The target is a DUF3240 domain-containing protein from Betaproteobacteria.

Target sequence: MSDINHTQLTLILPMALEEAVLDTLLEHPEWVSGFTSMEVSGHGQSQTCDTAAEKVRGRARRVRIDTVMQHADAVQLLALLKSIWPHPEVAYWMTDVQEFGRFV

Starting minibinder sequence: SYEAMYNYFINFAKRLLKKGKSAEYILERLERIMSAFDDEDFAELKEMFKKYFKDIEKVIEKQ

The predicted pose of the binder on its target:
Amino acid sequence: MSDINHTQLTLILPMALEEAVLDTLLEHPEWVSGFTSMEVSGHGQSQTCDTAAEKVRGRARRVRIDTVMQHADAVQLLALLKSIWPHPEVAYWMTDVQEFGRFV
Amino acid sequence: SYEAMYNYFINFAKRLLKKGKSAEYILERLERIMSAFDDEDFAELKEMFKKYFKDIEKVIEKQ
Repeated sequence: MSDINHTQLTLILPMALEEAVLDTLLEHPEWVSGFTSMEVSGHGQSQTCDTAAEKVRGRARRVRIDTVMQHADAVQLLALLKSIWPHPEVAYWMTDVQEFGRFV
Repeated sequence: SYEAMYNYFINFAKRLLKKGKSAEYILERLERIMSAFDDEDFAELKEMFKKYFKDIEKVIEKQ
């Protein structure tokens, strides 16, 4: 039986917004117990290159953030992020999480 | 909304001051965020950033 109350929220955002979005997550410990972030390369017809190096290589540098929380909390967090950071280059998705926990 | 962003920036500056960050560091981070909202689609947002910088400087001066 999957735990449909938990979801993974994934965000893809421009490098310039990384600190702002992470700070927003940190201000909501009632929803967000933790997250991971990593630099990724963006590929797609609608993406733009932000630096000369990105233009030469044809890749856009982006940040991926993954965080797991109750689904209702993820919906609220997403609405807040859209309200504060209404940037067209921010993408997101949600994935069902069967089980979430810590060893201790 | 612009009210949500305004409140965020004020509280953001206060948090960084408590962590011992300089005014220059705080303003640089705010300016970096503003650069992500470049273009005419965000002209009103950029004017709000000018107001936010003024308010942030005032918070720093109270320290």

Every structure and every effect on binding described here is computed, and none has been measured.

What happens if we change the binder's Arg15 to His? This arginine, in the first helix, lies against the target's Glu27 and forms a salt bridge with it. The design comes out behind in the prediction, so Arg15 stays. No reliable bound arrangement emerges. Histidine is shorter and mostly uncharged at neutral pH, so it probably cannot replace the salt bridge.

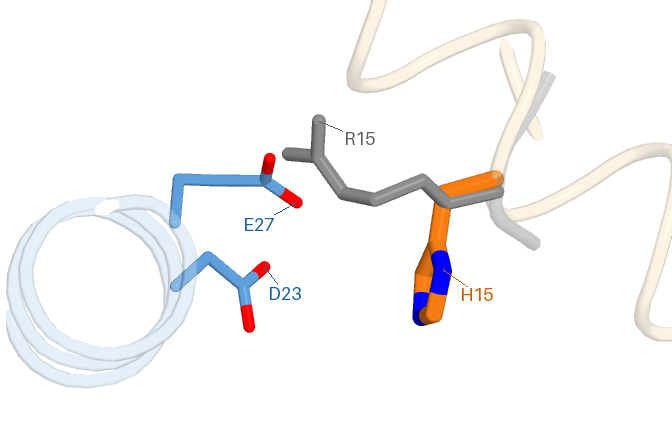
Arg15 to His near the target's Asp23 and Glu27, with the old side chain gray, the new one orange and target residues blue. Here and below, any dashes link polar atoms that lie close in one sampled model; some don't hold up in repeat predictions, and the text doesn't count them.

How about Tyr8 to Phe, in the same helix? The tyrosine rests on the target's Trp85 and makes hydrogen bonds to Asp23 and the backbone of Ala20. The substitution is predicted to boost binding greatly, and this becomes the working design. Phe8 sits against the target's Ala20, Ile84 and Trp85, and the binder's Phe12 gains contact with Glu19. A buried hydroxyl must repay the cost of leaving water, and this largely nonpolar patch appears to suit a plain ring better.

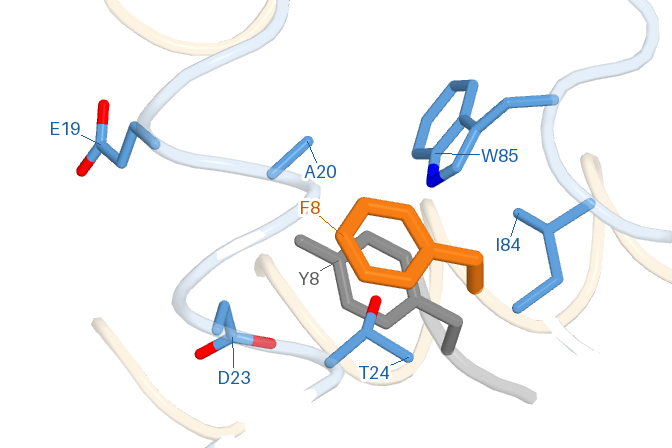
Tyr8 to Phe among the target's Glu19, Ala20, Asp23, Thr24, Ile84 and Trp85.

What if we combine Phe12 to Ile, Arg29 to Lys, Asp41 to Asn and Phe42 to Asn? Phe12 lies on the target's Glu19 and Asp23, and Arg29, in the second helix, pairs with Glu19. In the loop beyond, Asp41 has no lasting target contact, while Phe42 touches His87 and Pro88. Together the substitutions are predicted to weaken binding severely, and none is kept. The complex cannot be modelled with confidence. Losing two aromatic rings is a plausible cause, though the group does not isolate either.

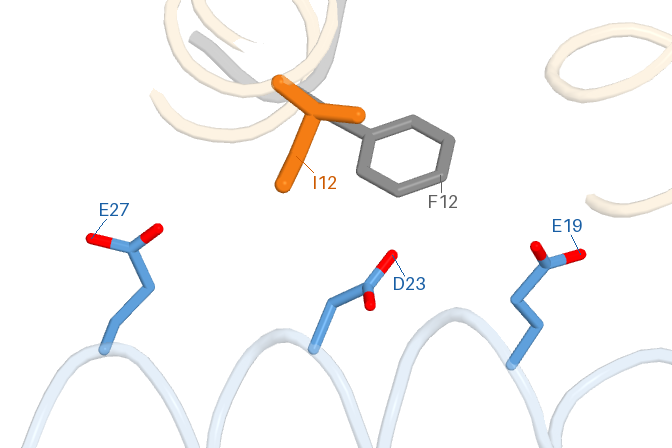
Phe12 to Ile beside the target's Glu19, Asp23 and Glu27.

Since Phe12 rests on the target's acidic Glu19 and Asp23, how does Phe12 to Arg fare? It is expected to reduce affinity sharply, so the phenylalanine remains. Arg12 does form salt bridges with both acids, and Phe8 picks up the target's Thr24. However, the binder's Arg15 loses its salt bridge to Asp23, and its Arg32 loses contact with Ala16. The new charge may simply compete with Arg15 while giving up the ring's broad packing surface.

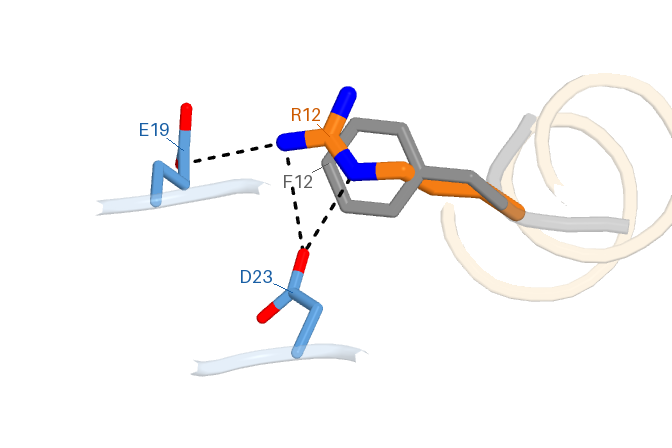
Phe12 to Arg with the target's Glu19 and Asp23.

What follows from Ser1 to Leu, Ala4 to Glu, Phe9 to Tyr and Phe37 to Leu together? Ser1 makes a backbone-to-backbone hydrogen bond with the target's Ser83, Ala4 touches Ser83 and Ile84, and Phe9 leans on Trp85. Phe37, in the loop after the second helix, meets Leu17, Trp85 and His87. This design falls far behind in the prediction and is set aside. Its placement on the target is uncertain. Added polarity near Ile84 and Trp85 could be responsible, as could the lost ring at position 37.

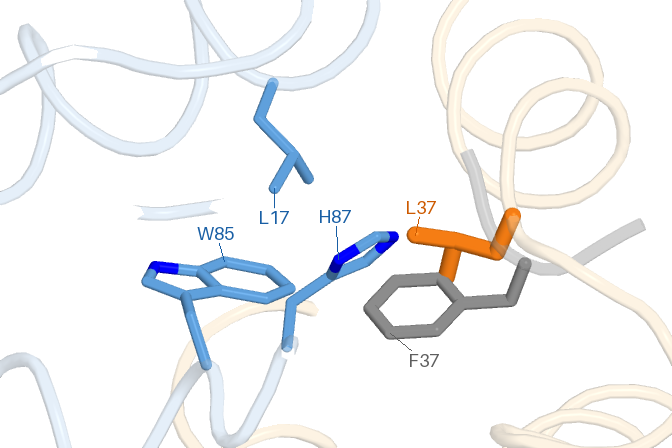
Phe37 to Leu, laid onto the earlier design's pose, near the target's Leu17, Trp85 and His87.

And if Ser1 to Leu comes with Met5 to Phe, Arg32 to Met and Ile33 to Val? Ser1 has its backbone bond to the target's Ser83, and Met5 touches Trp85. On the binder's second helix, Arg32 covers Ala16, while Ile33 contacts Ala20 and Trp85. The set is predicted to be highly damaging, and we drop it. No trustworthy pose is found. More bulk at position 5 and less at 33 might spoil the fit around Trp85, but the individual effects cannot be separated.

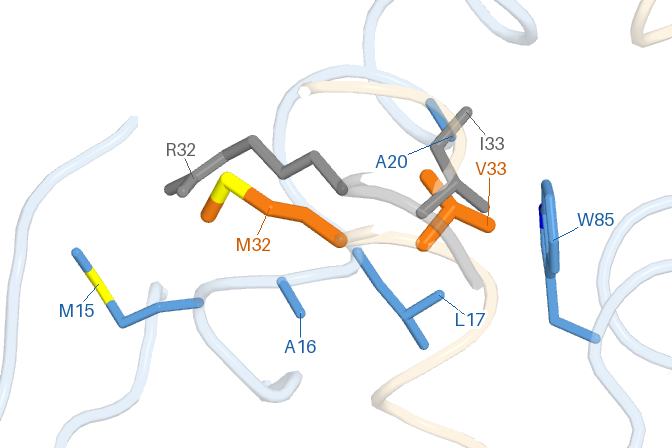
Ile33 to Val and Arg32 to Met with the target's Met15, Ala16, Leu17, Ala20 and Trp85.

What does Ala4 to Pro do? The alanine sits near the start of the first helix, against the target's Ser83 and Ile84. Proline is predicted to strengthen binding substantially, and it joins Phe8 in the working design. It touches the same residues, while the binder's Ser1 loses its backbone bond to Ser83, so the contacts do not explain the gain. Proline fits well in a helix's first turn, and it may steady this end or offer more nonpolar surface than alanine.

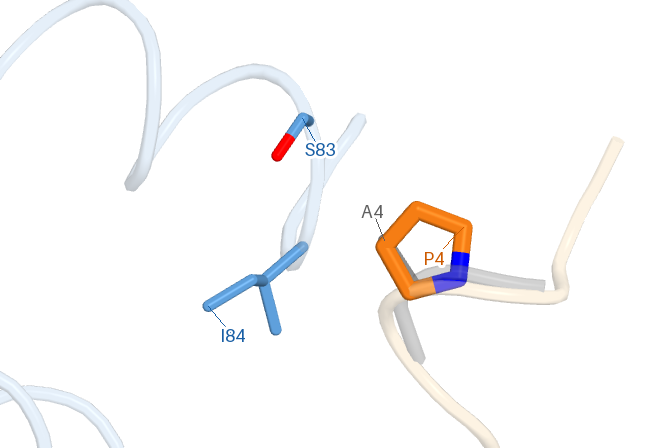
Ala4 to Pro against the target's Ser83 and Ile84.

What about Asn11 to Pro, farther along that helix? The asparagine makes no persistent contact with the target. This substitution is predicted to diminish binding greatly and is not carried forward. Pro11 makes no persistent contact either, so the cause probably lies within the binder. In mid-helix, proline cannot donate the usual backbone hydrogen bond, and it may distort the segment that presents Phe8, Phe12 and Arg15.

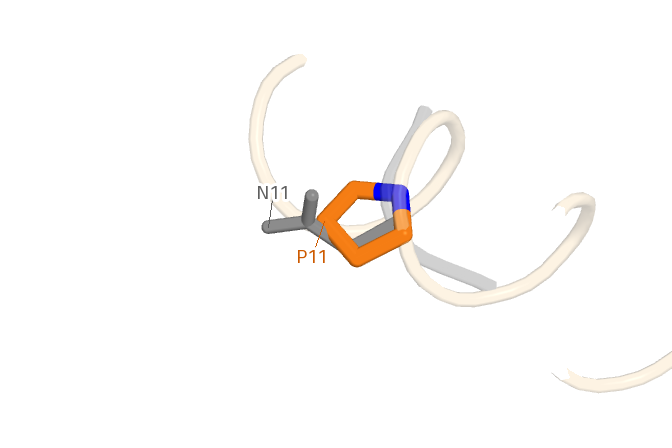
Asn11 to Pro, with no target residue close enough to be drawn.

How does Phe37 to Leu behave on its own? In the working design, this loop residue lies against the target's Trp85 and His87. The prediction puts the design far behind, and Phe37 is retained. The binder no longer has a convincing position on the target. Leucine is hydrophobic too, so the site seems to need the reach or flat face of a ring. This substitution could also have contributed to the poor result of the earlier group containing it.

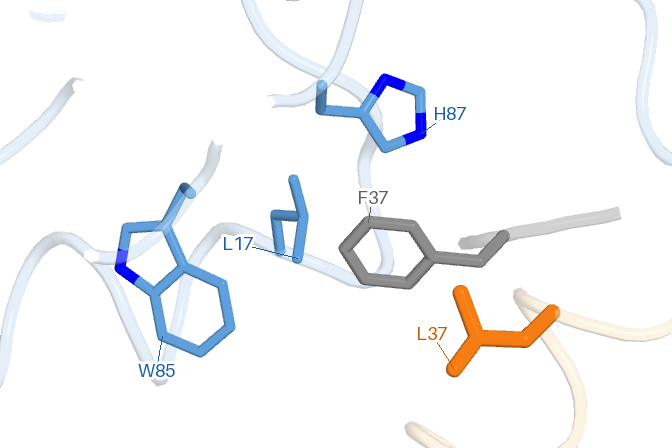
Phe37 to Leu, overlaid on the earlier design's pose, with the target's Leu17, Trp85 and His87.

What do we get from Arg29 to Lys, Met48 to Leu, Tyr52 to Trp and Lys62 to Ala? Arg29 forms a salt bridge with the target's Glu19, and the other three, in the binder's third helix, have no regular contact with the target. The combination is expected to enhance affinity, and all four enter the working design. Lys29 keeps the salt bridge and also lies against Glu19, while Phe8 loses a contact with Asp23. The third-helix positions still make no lasting contact. A closer fit at Glu19 or a better-packed binder could explain the gain, but no single substitution can take the credit.

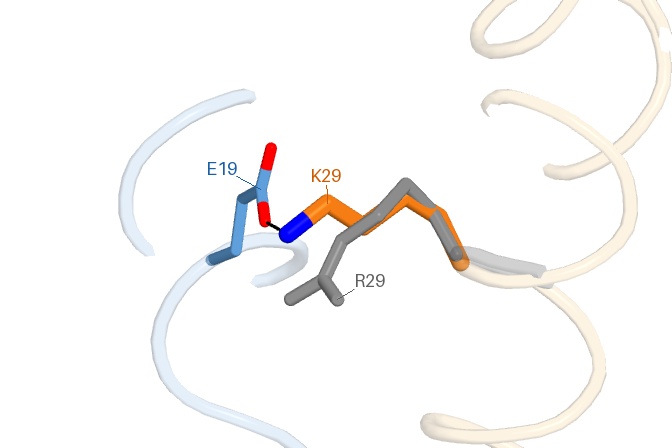
Arg29 to Lys beside the target's Glu19.

What is the effect of Phe9 to Lys? This ring on the first helix presses against the target's Trp85. Lysine is predicted to weaken binding drastically, so we keep Phe9. The modelling yields no dependable complex. Although lysine can pair with an aromatic face, here it probably brings a charge into a nonpolar cluster and leaves a gap where the ring was.

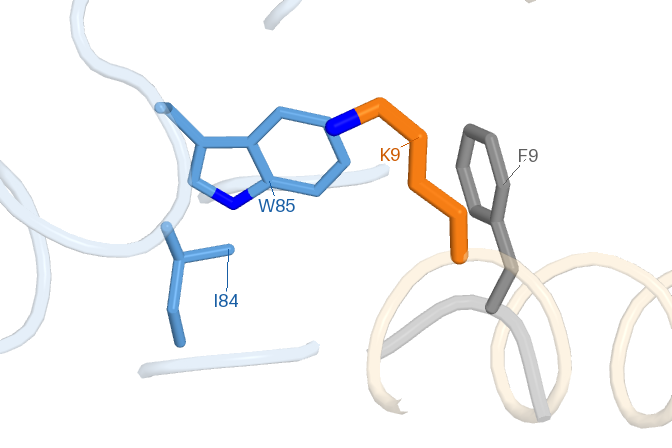
Phe9 to Lys near the target's Ile84 and Trp85.

Where does Pro4 to Phe leave us? The proline touches the target's Ser83 and Ile84. The substitution is predicted to be tolerated, with no clear gain, and Pro4 stays. Phe4 contacts the same residues. Because such different side chains perform alike, proline's rigidity is unlikely to be essential. Their shared advantage over alanine may be the extra nonpolar surface.

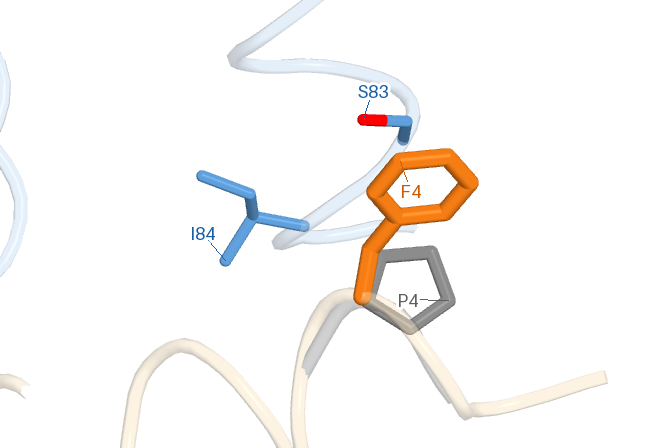
Pro4 to Phe against the target's Ser83 and Ile84.

What happens with Met5 to Glu, Phe8 to Asp, Phe9 to Met and Ala36 to Met? The first three all touch the target's Trp85, and Phe8 also meets Ala20 and Ile84. Ala36, at the end of the second helix, sits against Leu17 and makes a backbone hydrogen bond to His87. These substitutions are expected to reduce affinity severely and are discarded. No credible binding arrangement remains. Putting acids on a nonpolar patch beside the target's own Asp23 is a likely problem, though the two new methionines may contribute.

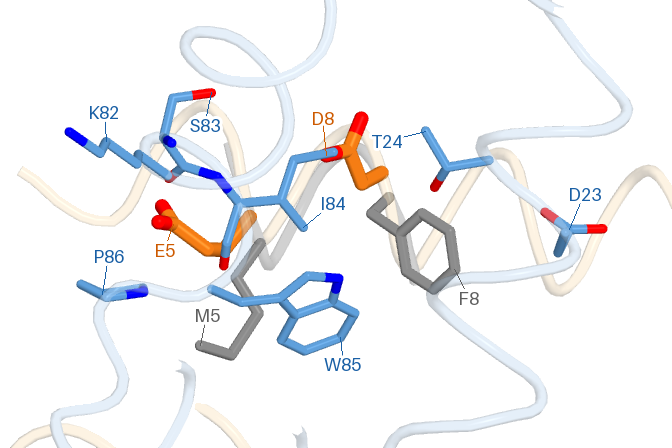
Phe8 to Asp and Met5 to Glu, laid onto the earlier design's pose, near the target's Asp23, Thr24 and the stretch from Lys82 to Pro86.

How does the binder respond to Phe37 to Ala, at the loop position touching the target's Trp85 and His87? The change is predicted to be very damaging, and Phe37 again stays. Where the binder would sit is unclear. Alanine removes the ring entirely and probably leaves a hollow. Together with the leucine result, this suggests that a large aromatic side chain anchors the loop.

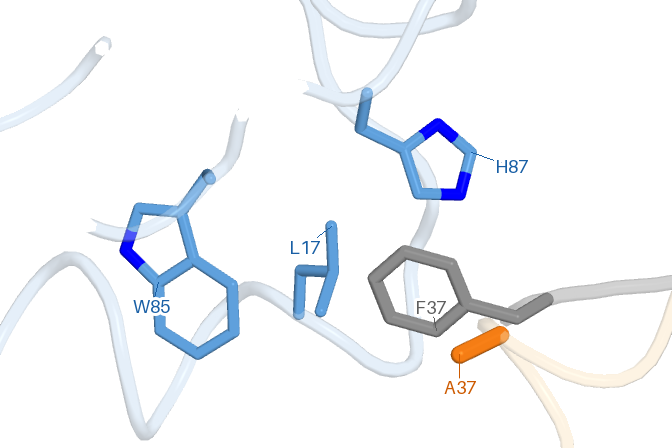
Phe37 to Ala with the target's Leu17, Trp85 and His87.

What about Phe12 to Tyr, where the ring lies across the target's Glu19 and Asp23? The design comes out roughly level in the prediction, so the working design is unchanged. Tyr12 touches Asp23 but not Glu19. The binder's Lys29 no longer lies against Glu19, and its Phe37 loses contact with Trp85, at little apparent cost. Set beside the arginine result, this suggests that the ring matters here and that the polar surroundings can accommodate a hydroxyl.

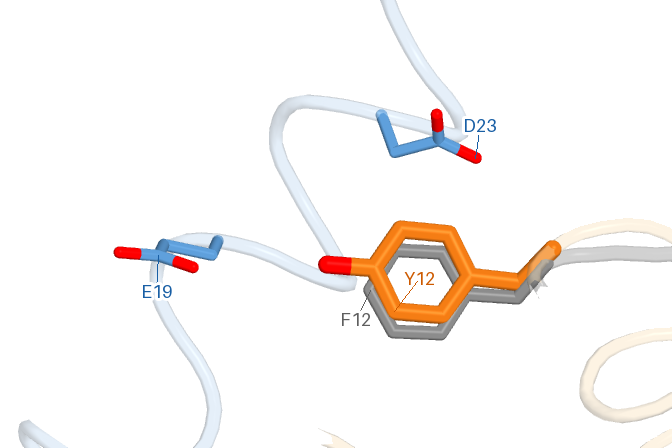
Phe12 to Tyr beside the target's Glu19 and Asp23.

What comes of Tyr25 to Gln, in the second helix? The tyrosine only grazes the target's Glu19. Predicted binding is essentially unchanged, and Tyr25 is left in place. Gln25 makes no sustained contact with the target, which suggests that this peripheral ring contributes little.

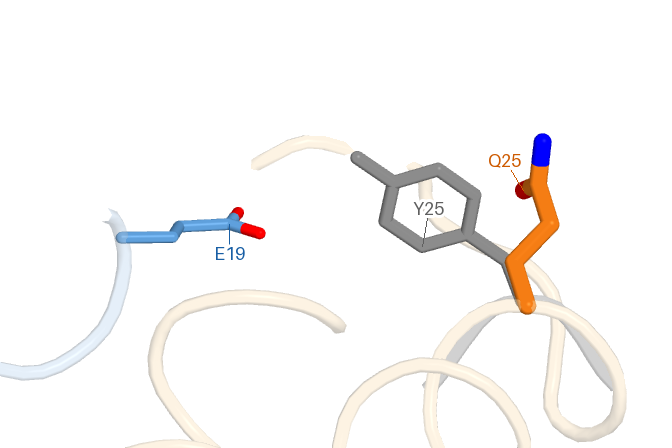
Tyr25 to Gln near the target's Glu19.

How about Arg32 to Tyr, where the arginine lies over the target's Ala16? This is predicted to be tolerated without improving binding, so Arg32 remains. Tyr32 covers the same alanine. The contact probably needs only some carbon-rich surface, which either arginine's long stem or tyrosine's ring can supply.

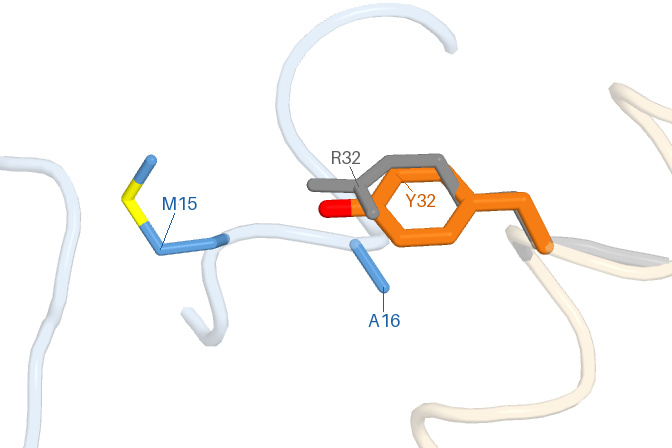
Arg32 to Tyr near the target's Met15 and Ala16.

The best design overall carries Ala4 to Pro, Tyr8 to Phe, Arg29 to Lys, Met48 to Leu, Tyr52 to Trp and Lys62 to Ala. It comes out far ahead of the starting design in the prediction, with a confidently modelled interface.

Final minibinder sequence: SYEPMYNFFINFAKRLLKKGKSAEYILEKLERIMSAFDDEDFAELKELFKKWFKDIEKVIEAQ

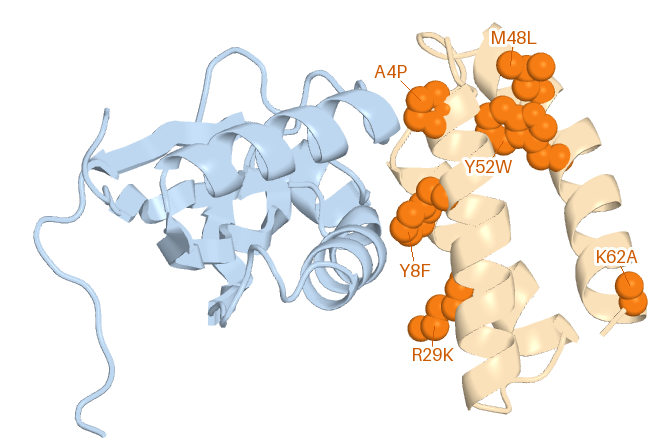
The whole final complex, with the target pale blue, the binder pale orange and side chains that differ from the start as orange spheres.

What, then, does this target want from a binder? The predictions favor a nonpolar cluster around the target's Trp85, supplied by the binder's Met5, Phe8, Phe9, Ile33 and Phe37. Phenylalanine is preferred over tyrosine at position 8, over lysine at 9, and over leucine or alanine at 37. At position 4, either proline or phenylalanine suits the target's Ser83 and Ile84. The binder's Ala36 and Phe42 extend the modelled interface to Leu17, His87 and Pro88, though neither was varied alone.

Along the target's acidic helix, the predictions favor an aromatic ring at binder position 12, flanked by Arg15 pairing with Asp23 and Glu27 and by a positive residue at 29 pairing with Glu19. Positions 25 and 32 appear more forgiving. The changes to avoid, on these predictions, are putting charge into the Trp85 cluster, removing its rings, trading the ring at 12 for arginine, replacing Arg15 with histidine, and placing proline in the middle of the first helix.